# Mutating a nanobody against a CHRD domain

The site on this CHRD domain-containing protein from a Gemmatimonadaceae bacterium poses a mixed chemical problem. Its strands and loops present nonpolar side chains among backbone groups and polar residues, which need hydrogen-bond partners if a binder displaces their water. All structures and binding outcomes described here are computed, and none is measured.

Target sequence: MTPMRVTLPVIALLALAGCGGADGVTAPTRAQGERFSATLIGASVVPANASGSTGSISFQAASDSTLAFSLSVSNMSGITQAHLHTAAAGVNGATLVWLLPVNGTAAQPASVELSGVIAIGDVDPTWVRGTPRLAMDSVKTLLRAGRLYVDVHSSTFVNGEIRGQVAKLP

Starting nanobody: EVQLQASGGGLVQAGGSLRLSCAASRSVNVLIYMGWYRQAPGKQRELVASINYDGSTNYPDSVKGRFAISRDNAENTVYLQMNSLKPEDTAVYYCNTRDIFGRDFWGQGTQVTVSS

In silico complex, binder last:
């Protein structure tokens, strides 16, 4: 007879009655960074293209004023630039942020085929294009609303090779 | 522009080990090449170890089997594990990187001294 394994679901956590922050006891909890992502494909470019390359990007709210990102591609050659744009899915929009080159201008094509991370960084208010520049809270509001997309350009696809609309992660 | 911070140098006895690290600035184009070079007083700078984007490595015979290079692509950091150190390994060690657009960057050196 094997002994029964007892797993106790342990504890309904006591709900705090911390209402009425009149006590000043509510220290700000460290904010969990909101996370966002997109999958980038040629079919999502406007107009669509037949590129077999793919990509992905993740964002994380790193602080009130910064947004961390990591941009990856699969089997992509001649990369020149990547951007975050303002528009709904299926619509082309203005460049909001240059992700590659980091906070820069168009570059010469990358000399090799790449698979993996091609750019990482912490977007801050100085990266945001526009006059006046949007505050990072506004950029995050647009991310939550699904109003931003990322694309990657190449020498073969000068107007964009792969694209994806950014969605908030659970 | 890539800024490189090398660390981990120091004084160690012969036969000992050190681990060097070189961190690229957080907001940077990804690096396709990372390498370690060294220069002793009165000598030319020489390659010690290199690692490509695909993880392939290269070592000169003088350090092969004793030194190991590795990289963390998510942190844009390269490491050099140096084992079985000899007095002739004494030098200033420099990291070098190349970005996806072919631009080269150099870090400030870190001193490694191996006493007998």
């Amino acid at each position: 007879m094997t002994p029964m394994r007892v797993t106790l679901p342990v504890i309904a956590l006591l709900a705090l009655a911390g209402c009425g922050g009149a006590d000043g006891v509510t220290a700000p909890t460290r904010a969990q960074g909101e996370r966002f992502s997109a999958t980038l494909i040629g079919a999502s470019v406007v107009p669509a293209n037949a590129s077999g390359s793919t990509g992905s990007i993740s964002f994380q709210a790193a602080s009130d004023s910064t947004l961390a990102f990591s941009l990856s591609v699969s089997n992509m050659s001649g990369i020149t630039q990547a951007h975050l744009h303002t528009a709904a899915a299926g619509v082309n929009g203005a460049t909001l942020v240059w992700l590659l080159p980091v906070n820069g201008t168009a570059a010469q094509p990358a000399s090799v085929e790449l698979s993996g991370v091609i750019a990482i960084g912490d977007v801050d208010p100085t990266w945001v294009r526009g006059t006046p520049r949007l505050a990072m809270d506004s950029v995050k509001t647009l991310l939550r609303a699904g109003r931003l997309y990322v694309d990657v350009h190449s020498s073969t696809f000068v107007n964009g090779e792969i694209r994806g609309q950014v969605a908030k992660l659970p | 522009e890539v800024q490189l911070q090398a660390s981990g140098g120091g004084l160690v006895q012969a036969g000992g080990s050190l681990r060097l690290s070189c961190a690229a600035s957080r907001s940077v184009n990804v690096l396709i090449y990372m390498g370690w070079y060294r220069q002793a007083p009165g000598k030319q700078r020489e390659l010690v170890a290199s690692i490509n984007y695909d993880g392939s490595t290269n070592y000169p015979d003088s350090v092969k089997g004793r030194f190991a290079i590795s990289r963390d692509n998510a942190e844009n950091t390269v490491y050099l594990q140096m084992n079985s150190l000899k007095p002739e390994d004494t030098a200033v060690y420099y990291c070098n990187t190349r970005d996806i657009f072919g631009r080269d960057f150099w870090g400030q050196g870190t001193q490694v001294t191996v006493s007998s």

Numbering is sequential along each chain and follows no antibody scheme. At the start, the binder's CDR1 runs along the target's I118–D122 strand, with binder V28 and V30 forming backbone hydrogen bonds to target I120 and I118. CDR2 meets the target loop around L114, and CDR3 lies against target L100. Each step mutates the reference, meaning the best design so far, and is compared with it.

## Step 1: F101→I

Binder F101, in CDR3, rests against target L100, P101 and A107. Replacing it with isoleucine gives a predicted loss. The variant cannot be placed reliably, but a compact branched chain plausibly covers this surface less well than a flat ring.

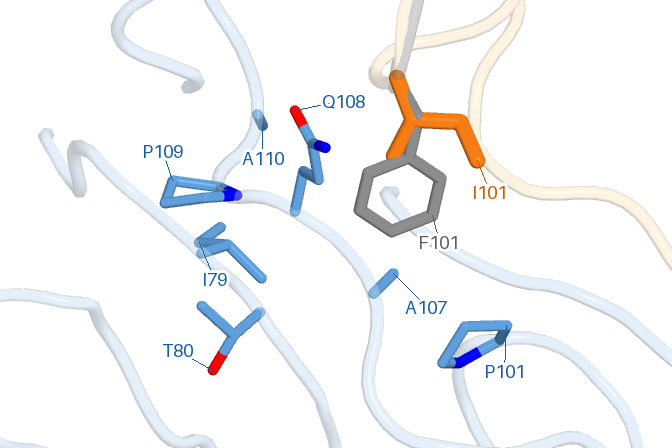
F101→I overlaid on the reference pose, with the old side chain gray, the new one orange and target residues, including P101 and A107, blue. Throughout, dashed lines are the polar contacts of just the one model drawn; the description keeps to bonds found in a majority of the models.

## Step 2: I100→Y/F101→N

Binder I100 contacts target L100 and L114, and its neighbor F101 shares the first of these leucines. With tyrosine and asparagine in their places, predicted binding is far weaker and the binding mode uncertain. Added bulk at 100 or polarity at 101 could be responsible.

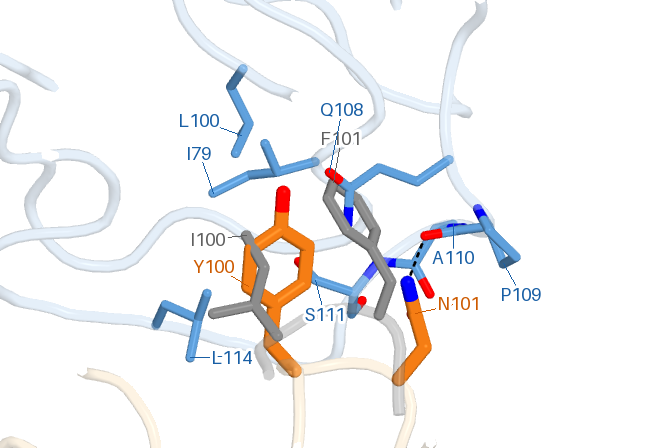
I100→Y/F101→N near target L100, Q108 and L114.

## Step 3: F101→M

Methionine puts a flexible, nonpolar chain where the binder's ring meets target L100, P101 and A107. The variant scores below the reference. Its contacts are unresolved, but together with step 1 it suggests that hydrophobicity alone is insufficient here.

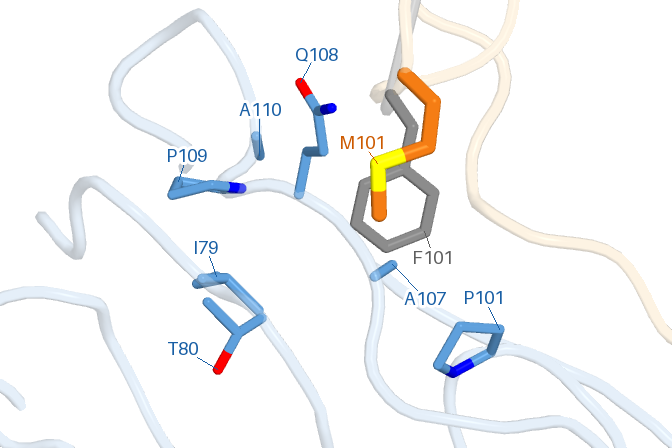
F101→M overlaid on the reference pose, beside target T80, P101 and A107.

## Step 4: R26→E

Binder R26, in CDR1, only grazes target A68, I120, G121 and D122. Reversing its charge produces a large predicted loss and leaves no dependable placement. Glutamate may be repelled by target D122, since charges interact even without close packing.

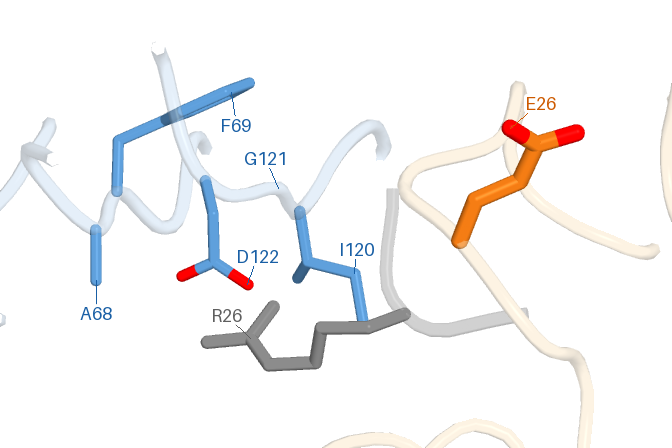
R26→E overlaid on the reference pose, near target I120, G121 and D122.

## Step 5: Y53→L

In CDR2, binder Y53 lies against target L114 and S115 and hydrogen-bonds to the backbone of S115 and V117. The leucine variant is predicted to bind more tightly and becomes the reference. L53 loses those hydrogen bonds and merely brushes target L114, so its contacts do not explain the gain.

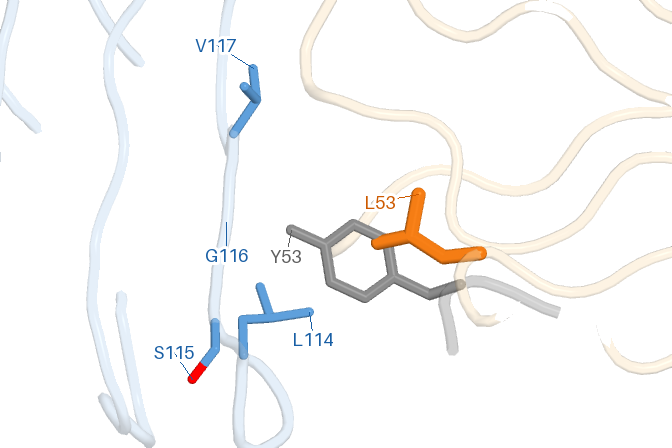
Y53→L beside target L114, S115 and V117.

## Step 6: F101→V

In the L53 reference, binder F101 sits against target T80, L100 and Q108. Valine makes predicted binding much weaker. No reliable complex emerges, and the likely reason is that this short side chain cannot span the surface the ring covers.

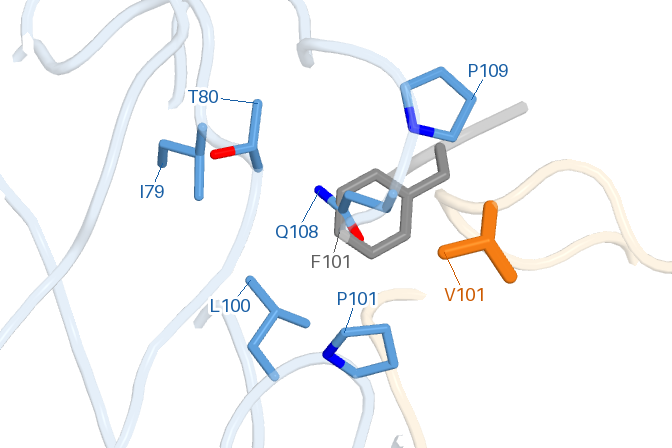
F101→V near target T80, L100 and Q108.

## Step 7: L53→W/F101→I

Tryptophan replaces binder L53, which lightly touches target L114, while isoleucine replaces the ring against target T80, L100 and Q108. The pair scores far below the reference, and its orientation is uncertain. F101→I is already unfavorable in step 1, so tryptophan's share of the loss is unknown.

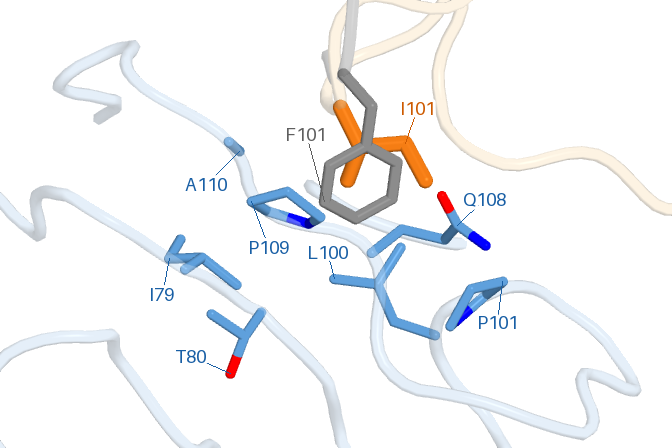
F101→I among target T80, L100, P101 and Q108.

## Step 8: V30→L/R103→W

Binder V30 contacts target V117 and I118 alongside its backbone bond, while R103, in CDR3, only skims target Q108. Mutating both yields a predicted gain, and both are carried forward. L30 keeps the backbone bond and packing with target I118, and W103 settles against target P101 and Q108. The larger nonpolar groups may bury more surface, though neither mutation is tested alone.

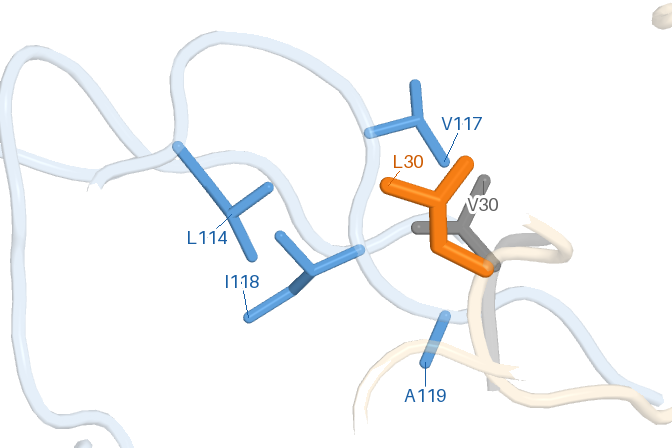
V30→L beside target L114, V117 and I118.

## Step 9: I100→M

Binder I100, touching target L100 and L114, becomes an unbranched methionine. Predicted binding is essentially unchanged, and the reference keeps isoleucine. M100 retains both contacts and also reaches target I79 and I118. The cost of ordering a flexible chain may offset this extra packing.

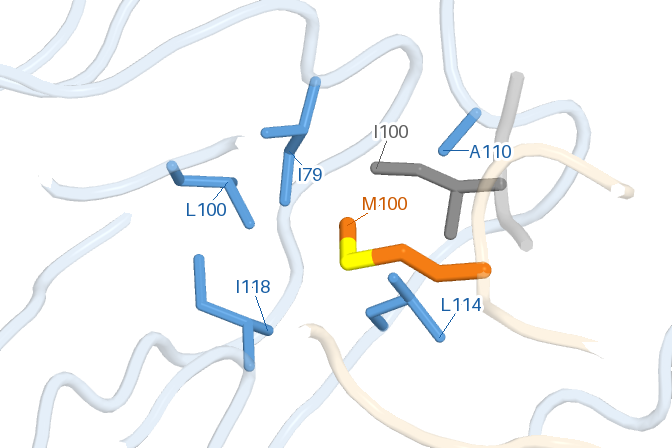
I100→M among target I79, L100, L114 and I118.

## Step 10: Y33→S/I100→M

Binder Y33, in CDR1, has no persistent contact with the target, whereas I100 still meets target L100 and L114. The double mutant scores above the reference and replaces it. M100 again extends to target I79 and I118, while S33 makes no lasting contact. Comparison with step 9 points to Y33→S, at least when methionine is present. The contacts do not explain why, although a smaller residue might let the binder's loops settle differently.

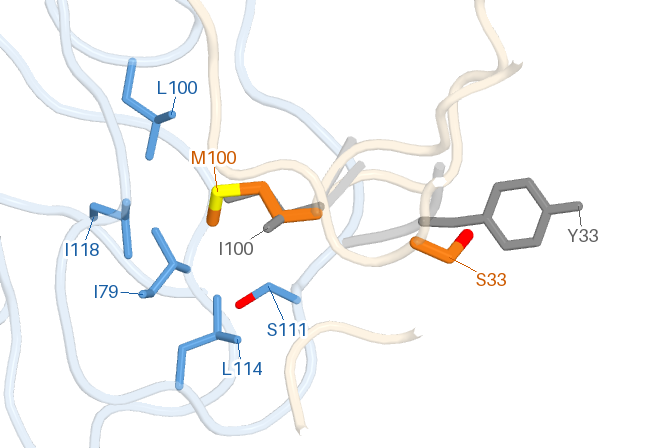
Y33→S/I100→M with target I79, L100, L114 and I118.

## Step 11: R26→E/S27→T

Binder R26 now forms a salt bridge with target D122, while S27 hydrogen-bonds to that residue's backbone and leans on target W127. Glutamate and threonine together bring a large predicted loss, without a trustworthy pose. Charge repulsion would fit both this result and step 4, and threonine's own effect cannot be separated.

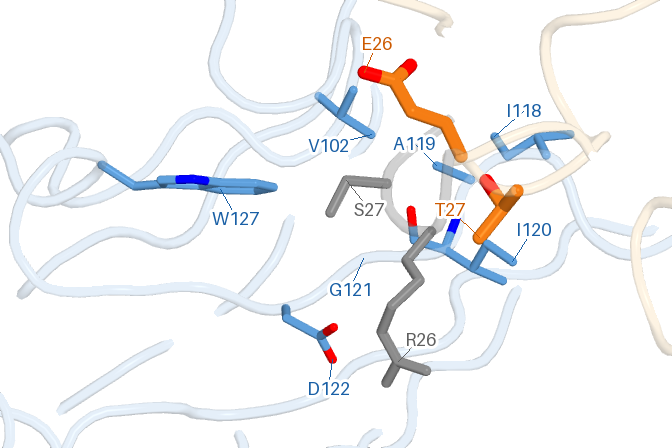
R26→E/S27→T overlaid on the reference pose, near target D122 and W127.

## Step 12: R26→Y/L30→W

Aromatic residues replace binder R26, the partner of target D122, and binder L30, which contacts target L114 and I118. This variant is predicted to bind far more weakly, and its geometry is unresolved. Tyrosine cannot keep the salt bridge, and tryptophan may crowd the backbone pairing. Either could account for the result.

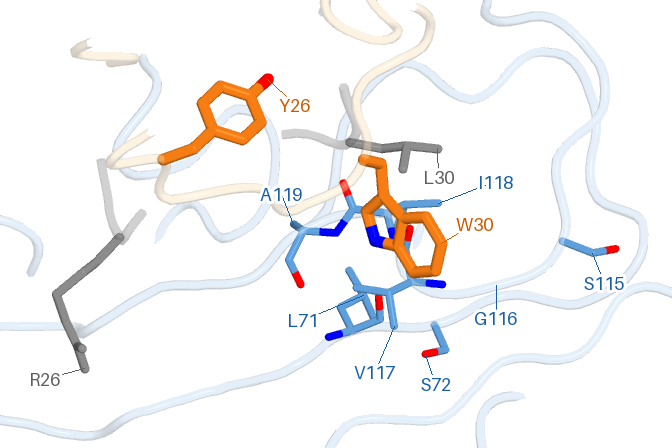
R26→Y/L30→W overlaid on the reference pose, with target V117, I118 and A119.

## Step 13: N29→L/L30→G

Binder N29 lies against target L100 and P101 and hydrogen-bonds to the backbone of V102, while L30 pairs with target I118. With leucine and glycine, predicted binding is much weaker. New contacts cannot be assigned, but leucine lacks asparagine's hydrogen-bonding amide, and glycine removes side-chain packing and may loosen CDR1.

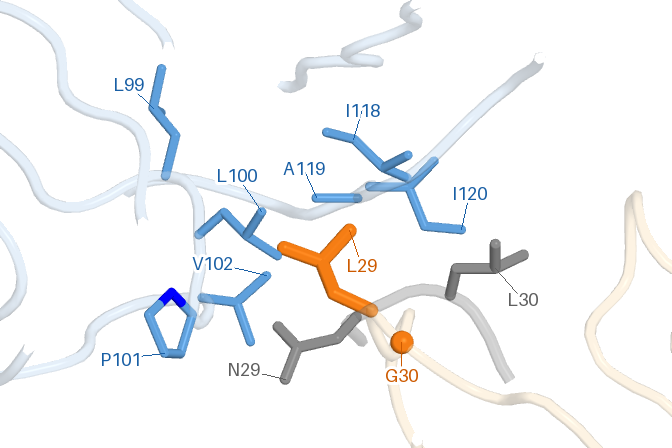
N29→L/L30→G overlaid on the reference pose, near target P101, V102 and I118.

## Step 14: L30→G/F101→S

Glycine replaces binder L30 at target L114 and I118, and serine replaces binder F101 at target T80, L100 and Q108. The result is a large predicted loss with no well-defined complex. Removing nonpolar surface from two loops at once is the probable cause, though the shares are unknown.

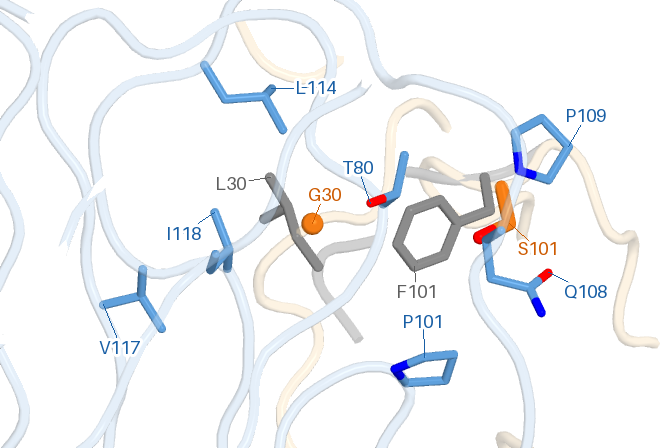
L30→G/F101→S with target T80, Q108, L114 and I118.

## Step 15: S27→H/W103→D

Binder S27 engages the backbone of target D122 and touches W127, and in this reference binder W103 hydrogen-bonds to target Q108. The variant scores far below the reference. H27 contacts target V102, D122 and W127 but lacks the hydrogen bond, and D103 has no stable partner on the target. The lost interactions probably outweigh histidine's added packing, although neither mutation is isolated.

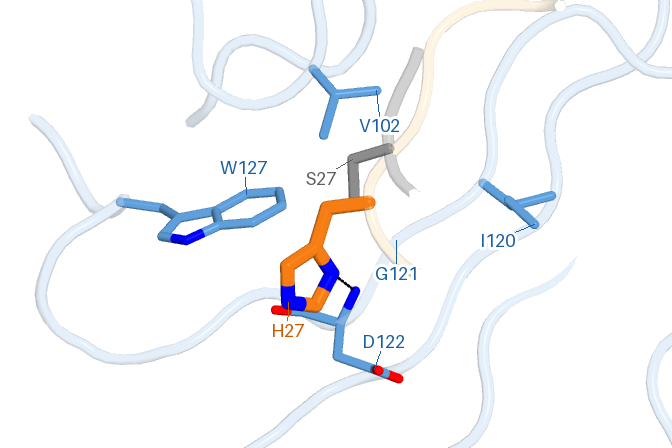
S27→H beside target V102, D122 and W127.

## Y33→S/V30→L/Y53→L/I100→M/R103→W

The best design is the reference from step 10, which is predicted to bind far more tightly than the start and has a confidently modelled interface.

Final sequence: EVQLQASGGGLVQAGGSLRLSCAASRSVNLLISMGWYRQAPGKQRELVASINLDGSTNYPDSVKGRFAISRDNAENTVYLQMNSLKPEDTAVYYCNTRDMFGWDFWGQGTQVTVSS

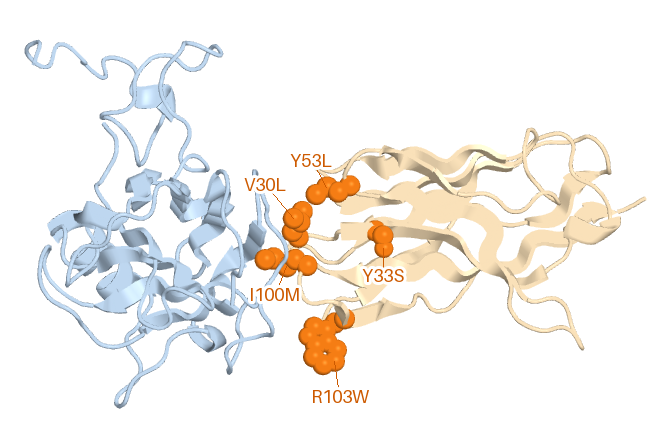
The final complex, with the target pale blue, the binder pale orange and side chains that differ from the start as orange spheres.

The predictions favor a binder whose CDR1 pairs with the target strand through the backbones of positions 28 and 30. Around that pairing they favor arginine at 26 opposite target D122, small hydrogen-bonding residues at 27 and 29, and a medium aliphatic chain at 30. In CDR3, they favor a nonpolar chain at 100 against target L100 and L114, phenylalanine at 101, and tryptophan at 103 near target Q108. Leucine at 53 and, alongside M100, serine at 33 are also preferred despite making little or no contact.

The clearest things to avoid are an acidic residue at binder position 26 and a nonaromatic replacement at 101. Glycine or tryptophan at 30, larger residues at 27, leucine at 29, tyrosine at 100 and aspartate at 103 also accompany predicted losses, although that evidence comes only from paired mutations.